User: The target is a TPM domain-containing protein from Pseudomonadota, and the binder is a 91-residue minibinder.

Target sequence: MQNSPRPHITKPSLKRWWRQILFIPCIHNRWLNQQAQTKLSHAVSQAEQGHRGEVVLVIENTLPLHLARTHNSRDRATQVFAKYGVWDTADNTGVLVYLNVCEHRLEIIADRGINQYILPDMWQSLCDKALAQIKDNKPIVGLTELLNDIGQLLRQYHEHNYPQNQQIDIAGNELSDAVVYLR

Starting design: SKFERLKRKVEELKREVEGEEGDEAEMVKDMVDALDEYMDFIEESDDSEEERRRMYREMLEHYAKMESYVKSPKLKEIFKRLMEILRELSQ

Predicted starting complex, target first:
């Protein structure tokens, strides 16, 4: 008999499972070409300027099949946050931006060094705005604007919460990969 | 042409699966419809023949994952013919 907390579980769905299989990345994700990847890498780099936050963008095509019947994109984003070490920053300042392309779901997970200053509703509002652009077939515009907005929000709270004498890690990237593309 | 011949085979599969009911049949219908749509997309693209074959190989890899979930003898026959079409497209 187990009593441990359970991950958030969505309603089981066989149709959701085969939907992941019918998603063909080289057809459905043609927008994510090398030019797009260059733009996204630049946008992440710009979003990291002027504050202590470390921003990681993860784009995954589908949910892993063993999870697709029972887990939502928020559950998956939590796993990704852990797996890619977004928690591994000196001041708990990691911010994950997770997009699941097949599910049309966008999640932002911030570590506690950021969450104490930025309300969950602010993150959700940014996600909703970006998702509208992604669904309107403008994924690069939507993601770029999202990353810019995240950067501005983090800079705003950094300026109000840290003395001017503290060094900003302008060149620092404590995380090994800023943009990660998952199948 | 090879494309036109195979497109007609997919249209034949679409008609054969139309009369089938249930979740399993819906899955096979979605597979057939998806291939039909993807064939149009790939044919109209500017991709090379090698890139087109690679796209069909990726579809083949994905569709193969559904094999164990197709149980009905009639739907198994349709699935096998669908996979044969996809193999031919990937060559």
């Amino acid at each position: 008999m187990q009593n441990s907390p359970r991950p958030h579980i969505t309603k089981p769905s066989l149709k959701r499972w085969w939907r992941q299989i019918l998603f063909i990345p080289c057809i459905h994700n043609r927008w994510l070409n090398q030019q797009a990847q260059t733009k996204l890498s630049h946008a992440v780099s710009q979003a990291e300027q002027g504050h202590r936050g470390e921003v990681v963008l993860v784009i995954e095509n589908t949910l892993p099949l063993h999870l697709a019947r029972t887990h939502n994109s928020r559950d998956r984003a939590t796993q990704v946050f852990a797996k890619y070490g977004v928690w591994d920053t000196a001041d708990n300042t990691g911010v994950l931006v997770y997009l699941n392309v097949c599910e049309h779901r966008l999640e932002i997970i911030a570590d506690r060094g950021i969450n104490q200053y930025i309300l969950p509703d602010m993150w959700q509002s940014l996600c909703d705005k970006a998702l509208a652009q992604i669904k309107d077939n403008k994924p690069i515009v939507g993601l770029t604007e999202l990353l810019n907005d995240i950067g501005q929000l983090l800079r705003q709270y950094h300026e109000h919460n840290y003395p001017q004498n503290q060094q900003i890690d302008i060149a620092g990237n404590e995380l090994s990969d800023a943009v990660v593309y998952l199948r | 042409s090879k494309f036109e011949r195979l497109k007609r085979k997919v249209e034949e599969l679409k008609r054969e699966v139309e009369g089938e009911e249930g979740d399993e049949a819906e899955m096979v219908k979605d597979m057939v419809d998806a291939l039909d749509e993807y064939m149009d997309f790939i044919e109209e693209s500017d991709d090379s023949e090698e890139e087109r074959r690679r796209m069909y190989r990726e579809m083949l890899e994905h569709y193969a994952k559904m094999e164990s979930y197709v149980k009905s003898p009639k739907l198994k026959e349709i699935f096998k013919r669908l996979m044969e079409i996809l193999r031919e497209l990937s060559q």

How does the binder sit?

Advisor: Every structure and outcome described here is computed, and none is measured. The binder's helices 2 and 3 lie against a largely hydrophobic, mostly helical stretch of the target.

From helix 2, E26, M27 and D30 meet target W18, while Y38 and F41 reach target I27. From helix 3, M55, E58, M59, H62, Y63, M66 and Y69 run along target C26, I24, L22, I21 and W17.

User: What does D47G, in the loop between those helices, do?

Advisor: It ranks lower than the start. D47 forms a salt bridge with target R30, which glycine cannot make, and the design has no reliable predicted placement. A looser loop may add to the cost.

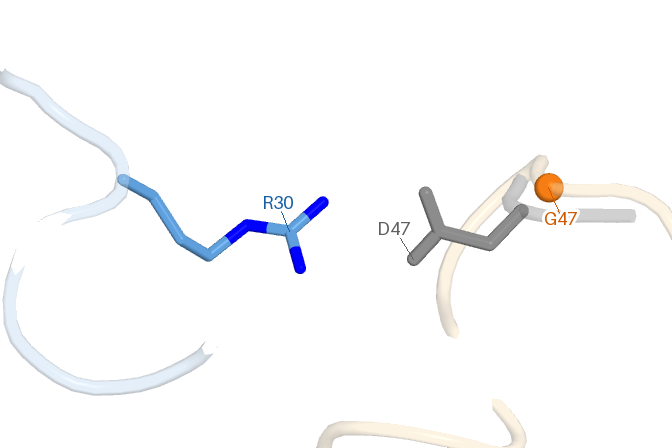
D47G beside target R30, with the old side chain in gray, the new in orange and target residues in blue. Each close-up shows one of several predicted models, with close polar atoms joined by dashes; the discussion ignores those that don't recur across predictions.

User: And E26L, in helix 2?

Advisor: This design ranks higher and becomes the parent for further mutations. Leucine gives up glutamate's salt bridge with target K15 but still rests against target W18. Elsewhere, F41 loses target R30 and M66 loses target L22, so the contacts alone don't explain the gain.

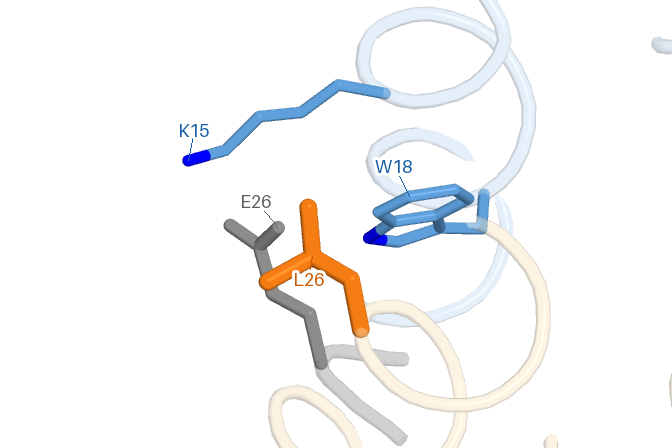
E26L with target K15 and W18.

User: How does E58L fare in helix 3?

Advisor: It scores far below the parent. There, E58 lies against target I24, P25 and C26 and hydrogen-bonds to the C26 backbone. Leucine's side chain cannot make that bond, which may be why the binder's placement becomes uncertain.

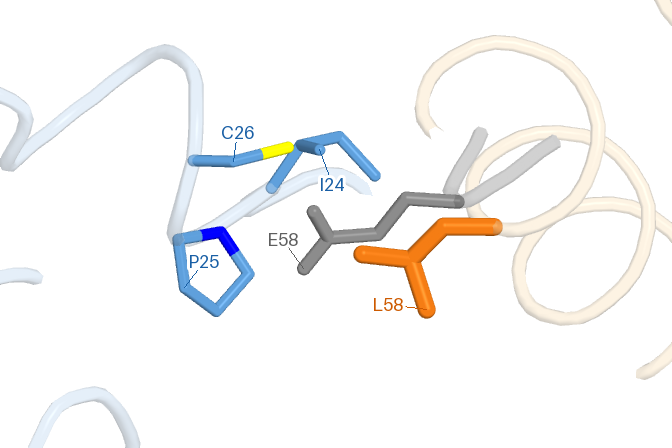
E58L with target I24, P25 and C26.

User: What about R54K/H62N, both in helix 3?

Advisor: The modelled interface improves, and both mutations are carried forward. R54 only grazes target C26, and K54 has no consistent partner. H62 hydrogen-bonds to the backbone of target I21 and F23 and touches I21 and I24; the smaller asparagine keeps just the bond and packing with I21.

Meanwhile, binder F41, I42 and M66 pick up target R30, I27 and L22, respectively, while D23 loses target L14 and E58 stops packing against target C26. The helices may settle differently, but neither mutation can take the credit alone.

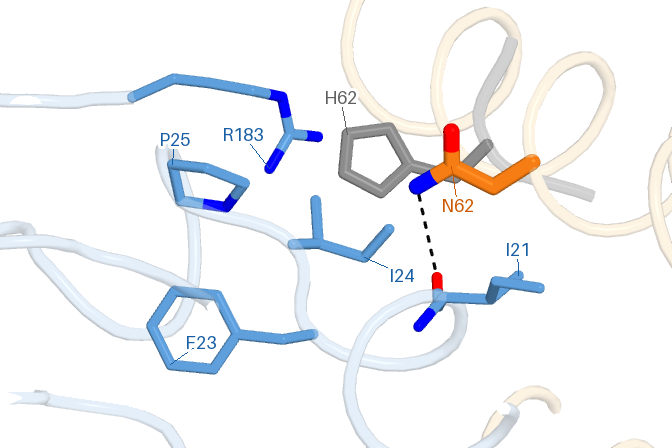
H62N with target I21, F23, I24, P25 and R183.

User: What happens with I42M in helix 2?

Advisor: The calculation strongly disfavors it. I42 sits against target I27, whereas the methionine design finds no dependable binding arrangement. A compact, branched side chain may fit here better than a long, flexible one.

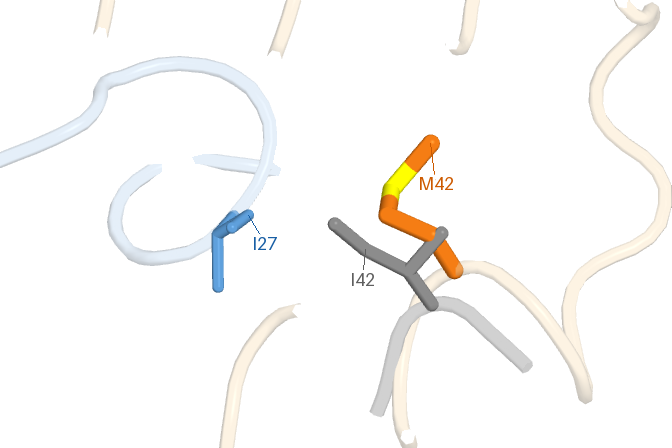
I42M with target I27.

User: And D30P/M59R, across helices 2 and 3?

Advisor: That ranks far lower. In the parent, D30 hydrogen-bonds to target W18 and M59 covers target I24; the mutated binder cannot be placed with confidence. Proline may distort the helix and arginine may bury a charge, but their effects can't be separated here.

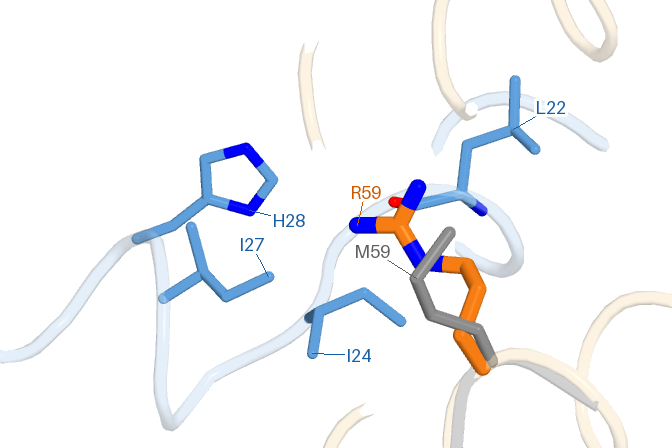
M59R laid onto the parent's pose, with target L22, I24, I27 and H28.

User: What does M59F do by itself?

Advisor: It scores far below the parent. Methionine's contact with target I24 gives way to an uncertain complex. Phenylalanine is also hydrophobic, so its rigid, bulky ring is the likely difficulty.

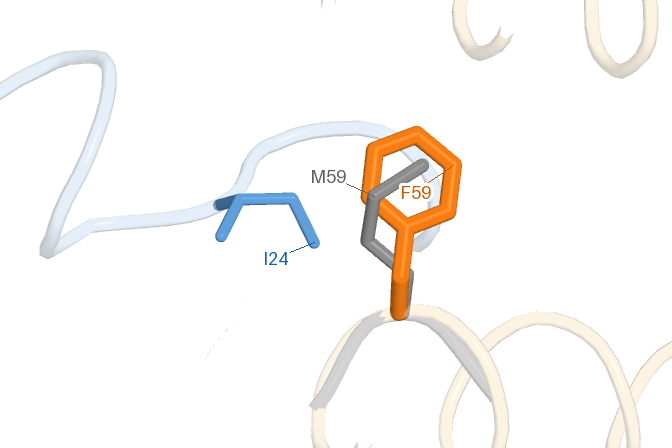
M59F laid onto the parent's pose, with target I24.

User: How about F41L in helix 2?

Advisor: The modelled interface deteriorates. Phenylalanine spans target I27 and R30, while leucine reaches only I27. The broad ring probably offers the arginine a surface that leucine can't.

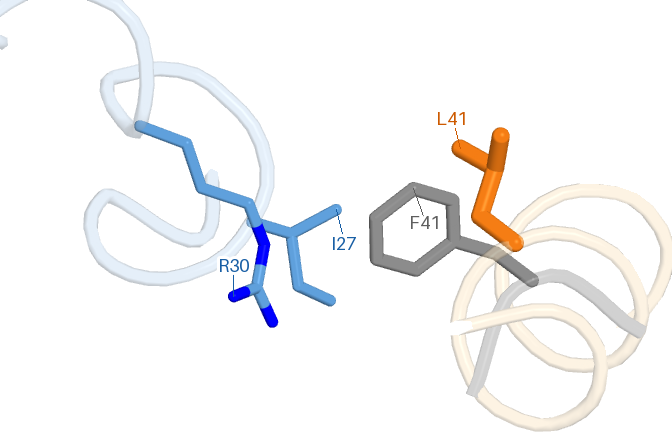
F41L with target I27 and R30.

User: And D30F?

Advisor: It is heavily disfavored by the calculation. Phenylalanine cannot replace aspartate's hydrogen bond to target W18, and no convincing pose emerges. This spot seems to need a small polar acceptor for the tryptophan's ring NH.

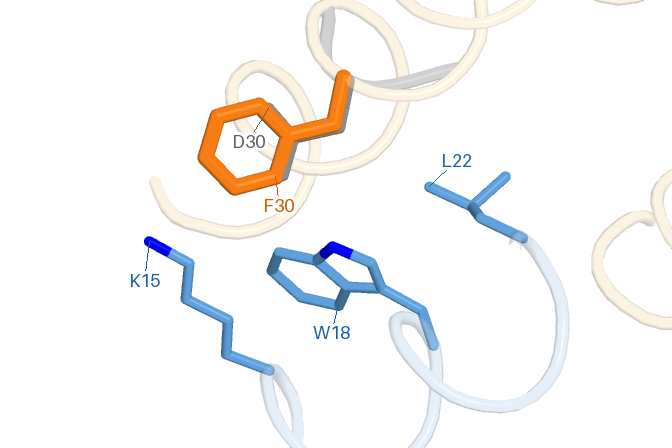
D30F laid onto the parent's pose, with target K15, W18 and L22.

User: Where does M59Y rank?

Advisor: Far lower than the parent. Where methionine meets target I24, tyrosine leaves the binder without a well-defined position. Together with M59F, this suggests too little room for an aromatic ring.

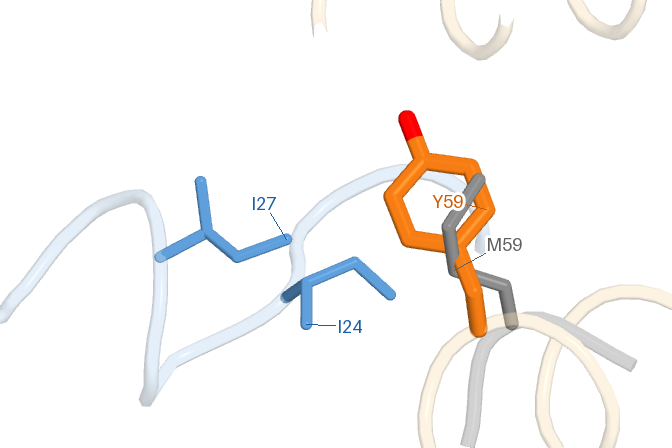
M59Y with target I24 and I27.

User: What comes of N62F?

Advisor: The modelled interface deteriorates sharply. N62 touches target I21 and hydrogen-bonds to its backbone, but with phenylalanine the docking is unreliable. Histidine and asparagine can both donate that bond, so a donor probably matters here.

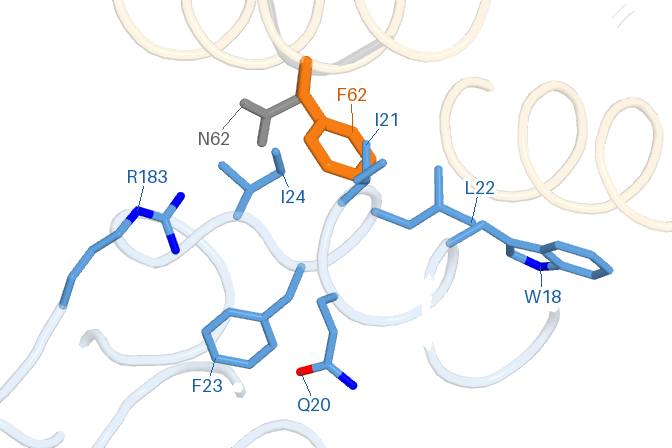
N62F laid onto the parent's pose, with nearby target residues including I21, F23 and I24.

User: What about Y38W in helix 2?

Advisor: It ranks far lower. Tryptophan keeps tyrosine's packing against target I24, I27 and H28 but loses the hydrogen bonds to H28 and the L22 backbone. Binder D23, M31 and K54 gain target L14, I21 and C26, respectively, while F41 loses target R30 and M66 loses target L22. The added contacts apparently can't make up for tyrosine's hydroxyl and fit.

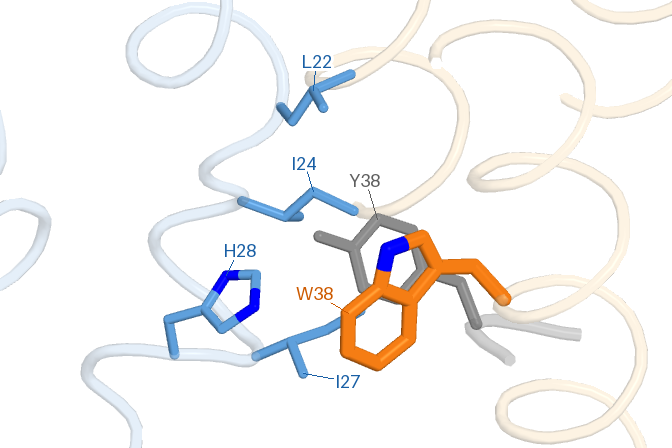
Y38W with target L22, I24, I27 and H28.

User: And Y63I in helix 3?

Advisor: This design scores far below the parent. Tyrosine lies against target L22, whereas isoleucine merely brushes target I21, and binder M66 also loses L22. The shorter side chain probably leaves that leucine poorly covered.

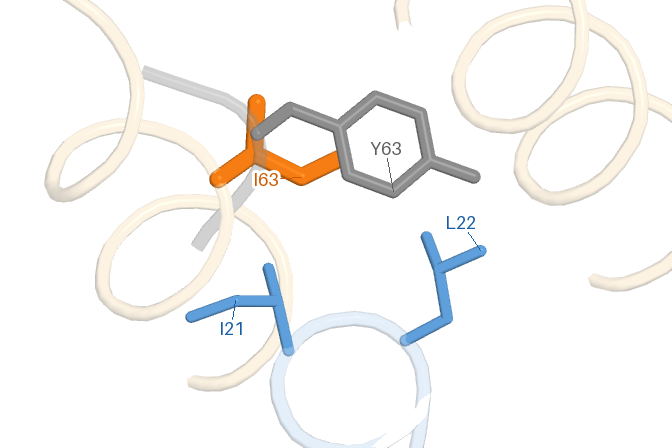
Y63I with target I21 and L22.

User: How does L26D compare?

Advisor: It ranks about level with the parent, which keeps leucine. Aspartate contacts target W18, as leucine does. Hydrophobicity is therefore unlikely to explain the earlier gain from E26L; a side chain shorter than glutamate may be what suits this position.

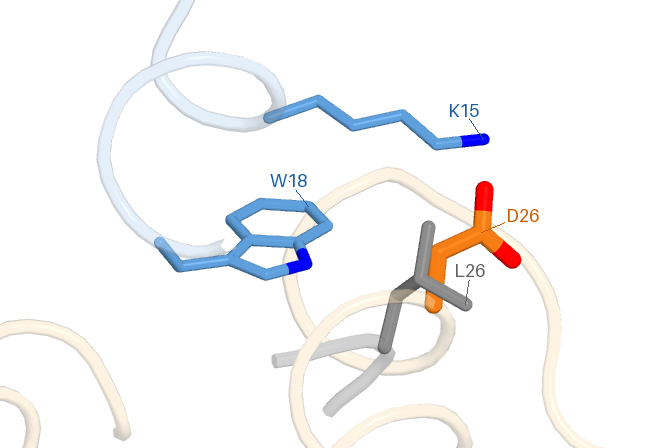
L26D with target K15 and W18.

User: What does K65I do in helix 3?

Advisor: The calculation disfavors it. Lysine only skims target W17, I21 and L65. Isoleucine packs against W17 and I21, but neighboring binder M66 loses target L22. Closer packing in one place may disturb the fit next door.

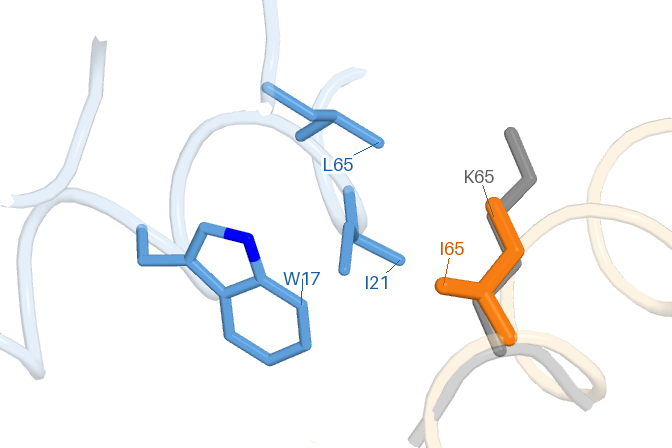
K65I with target W17, I21 and L65.

User: And M59I?

Advisor: It scores above the parent and replaces it. Isoleucine keeps methionine's contact with target I24, while Y38 loses its hydrogen bond to target H28 and M66 loses target L22. Those changes don't account for the gain, though a compact, less flexible aliphatic side chain plausibly suits a site that rejects rings.

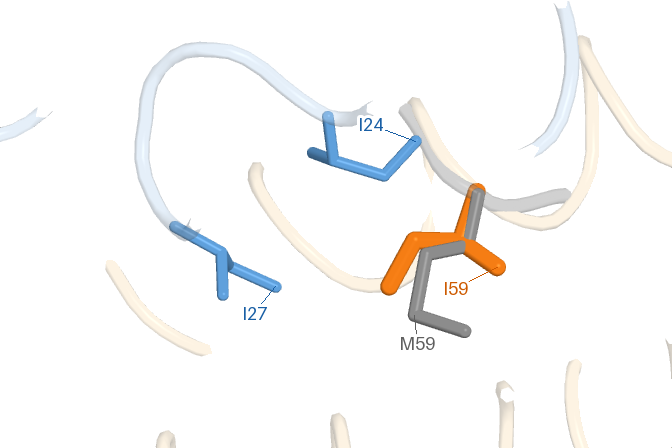
M59I with target I24 and I27.

User: What about M27Y/Y63M, in helices 2 and 3?

Advisor: The pair ranks far lower. In the parent, M27 meets target W18 and Y63 meets target L22; with both mutated, no trustworthy pose remains. Y63I suggests that losing the tyrosine is costly, but M27Y could contribute too.

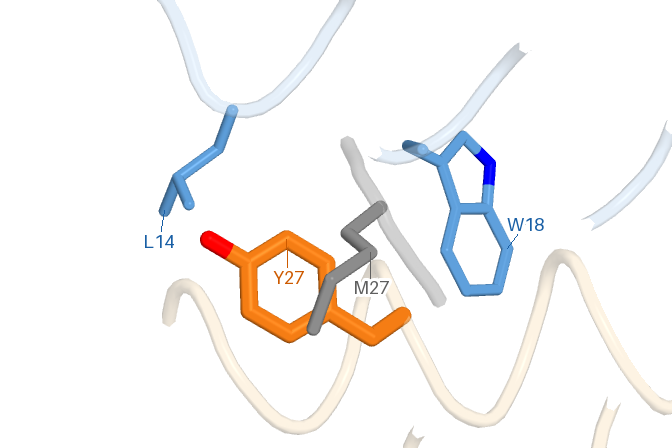
M27Y with target L14 and W18.

User: Which design comes out best overall?

Advisor: The one carrying E26L/R54K/M59I/H62N, which scores far above the start and has a confidently predicted interface.

Final design: SKFERLKRKVEELKREVEGEEGDEALMVKDMVDALDEYMDFIEESDDSEEERRKMYREILENYAKMESYVKSPKLKEIFKRLMEILRELSQ

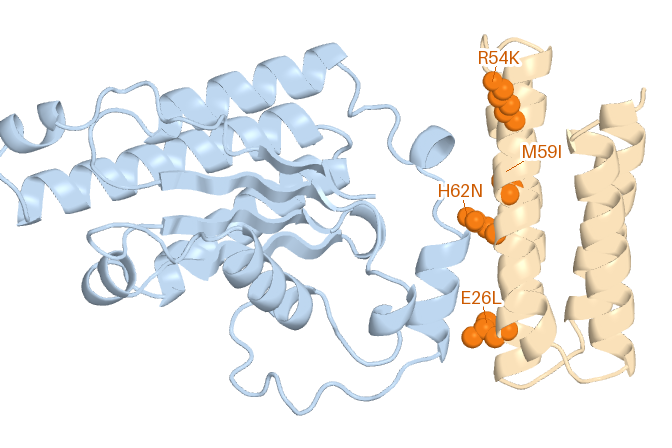
The whole final complex, with the target pale blue, the binder pale orange and side chains that differ from the start as orange spheres.

User: So what does this target want from a binder?

Advisor: The predictions favor close-fitting cover for target W18, I21, L22, I24 and I27, supported by well-placed polar groups. On the binder, that means isoleucine at 42 and 59, and aromatic rings at F41 and Y63. The favored polar groups are an acceptor at D30 for target W18, donors at Y38 and N62 for the target backbone, and an acid at D47 for target R30. Binder E58 is also preferred over leucine, although it is not among the final design's main contacts. Position 26 takes leucine or aspartate about equally.

The calculations disfavor aromatic rings at binder position 59, phenylalanine in place of the hydrogen-bonding residues at 30 and 62, tryptophan at 38, methionine at 42, glycine at 47, isoleucine at 65, and smaller aliphatic side chains at 41 and 63. Even on this greasy surface, predicted binding appears to depend more on shape and hydrogen bonding than on added hydrophobic bulk.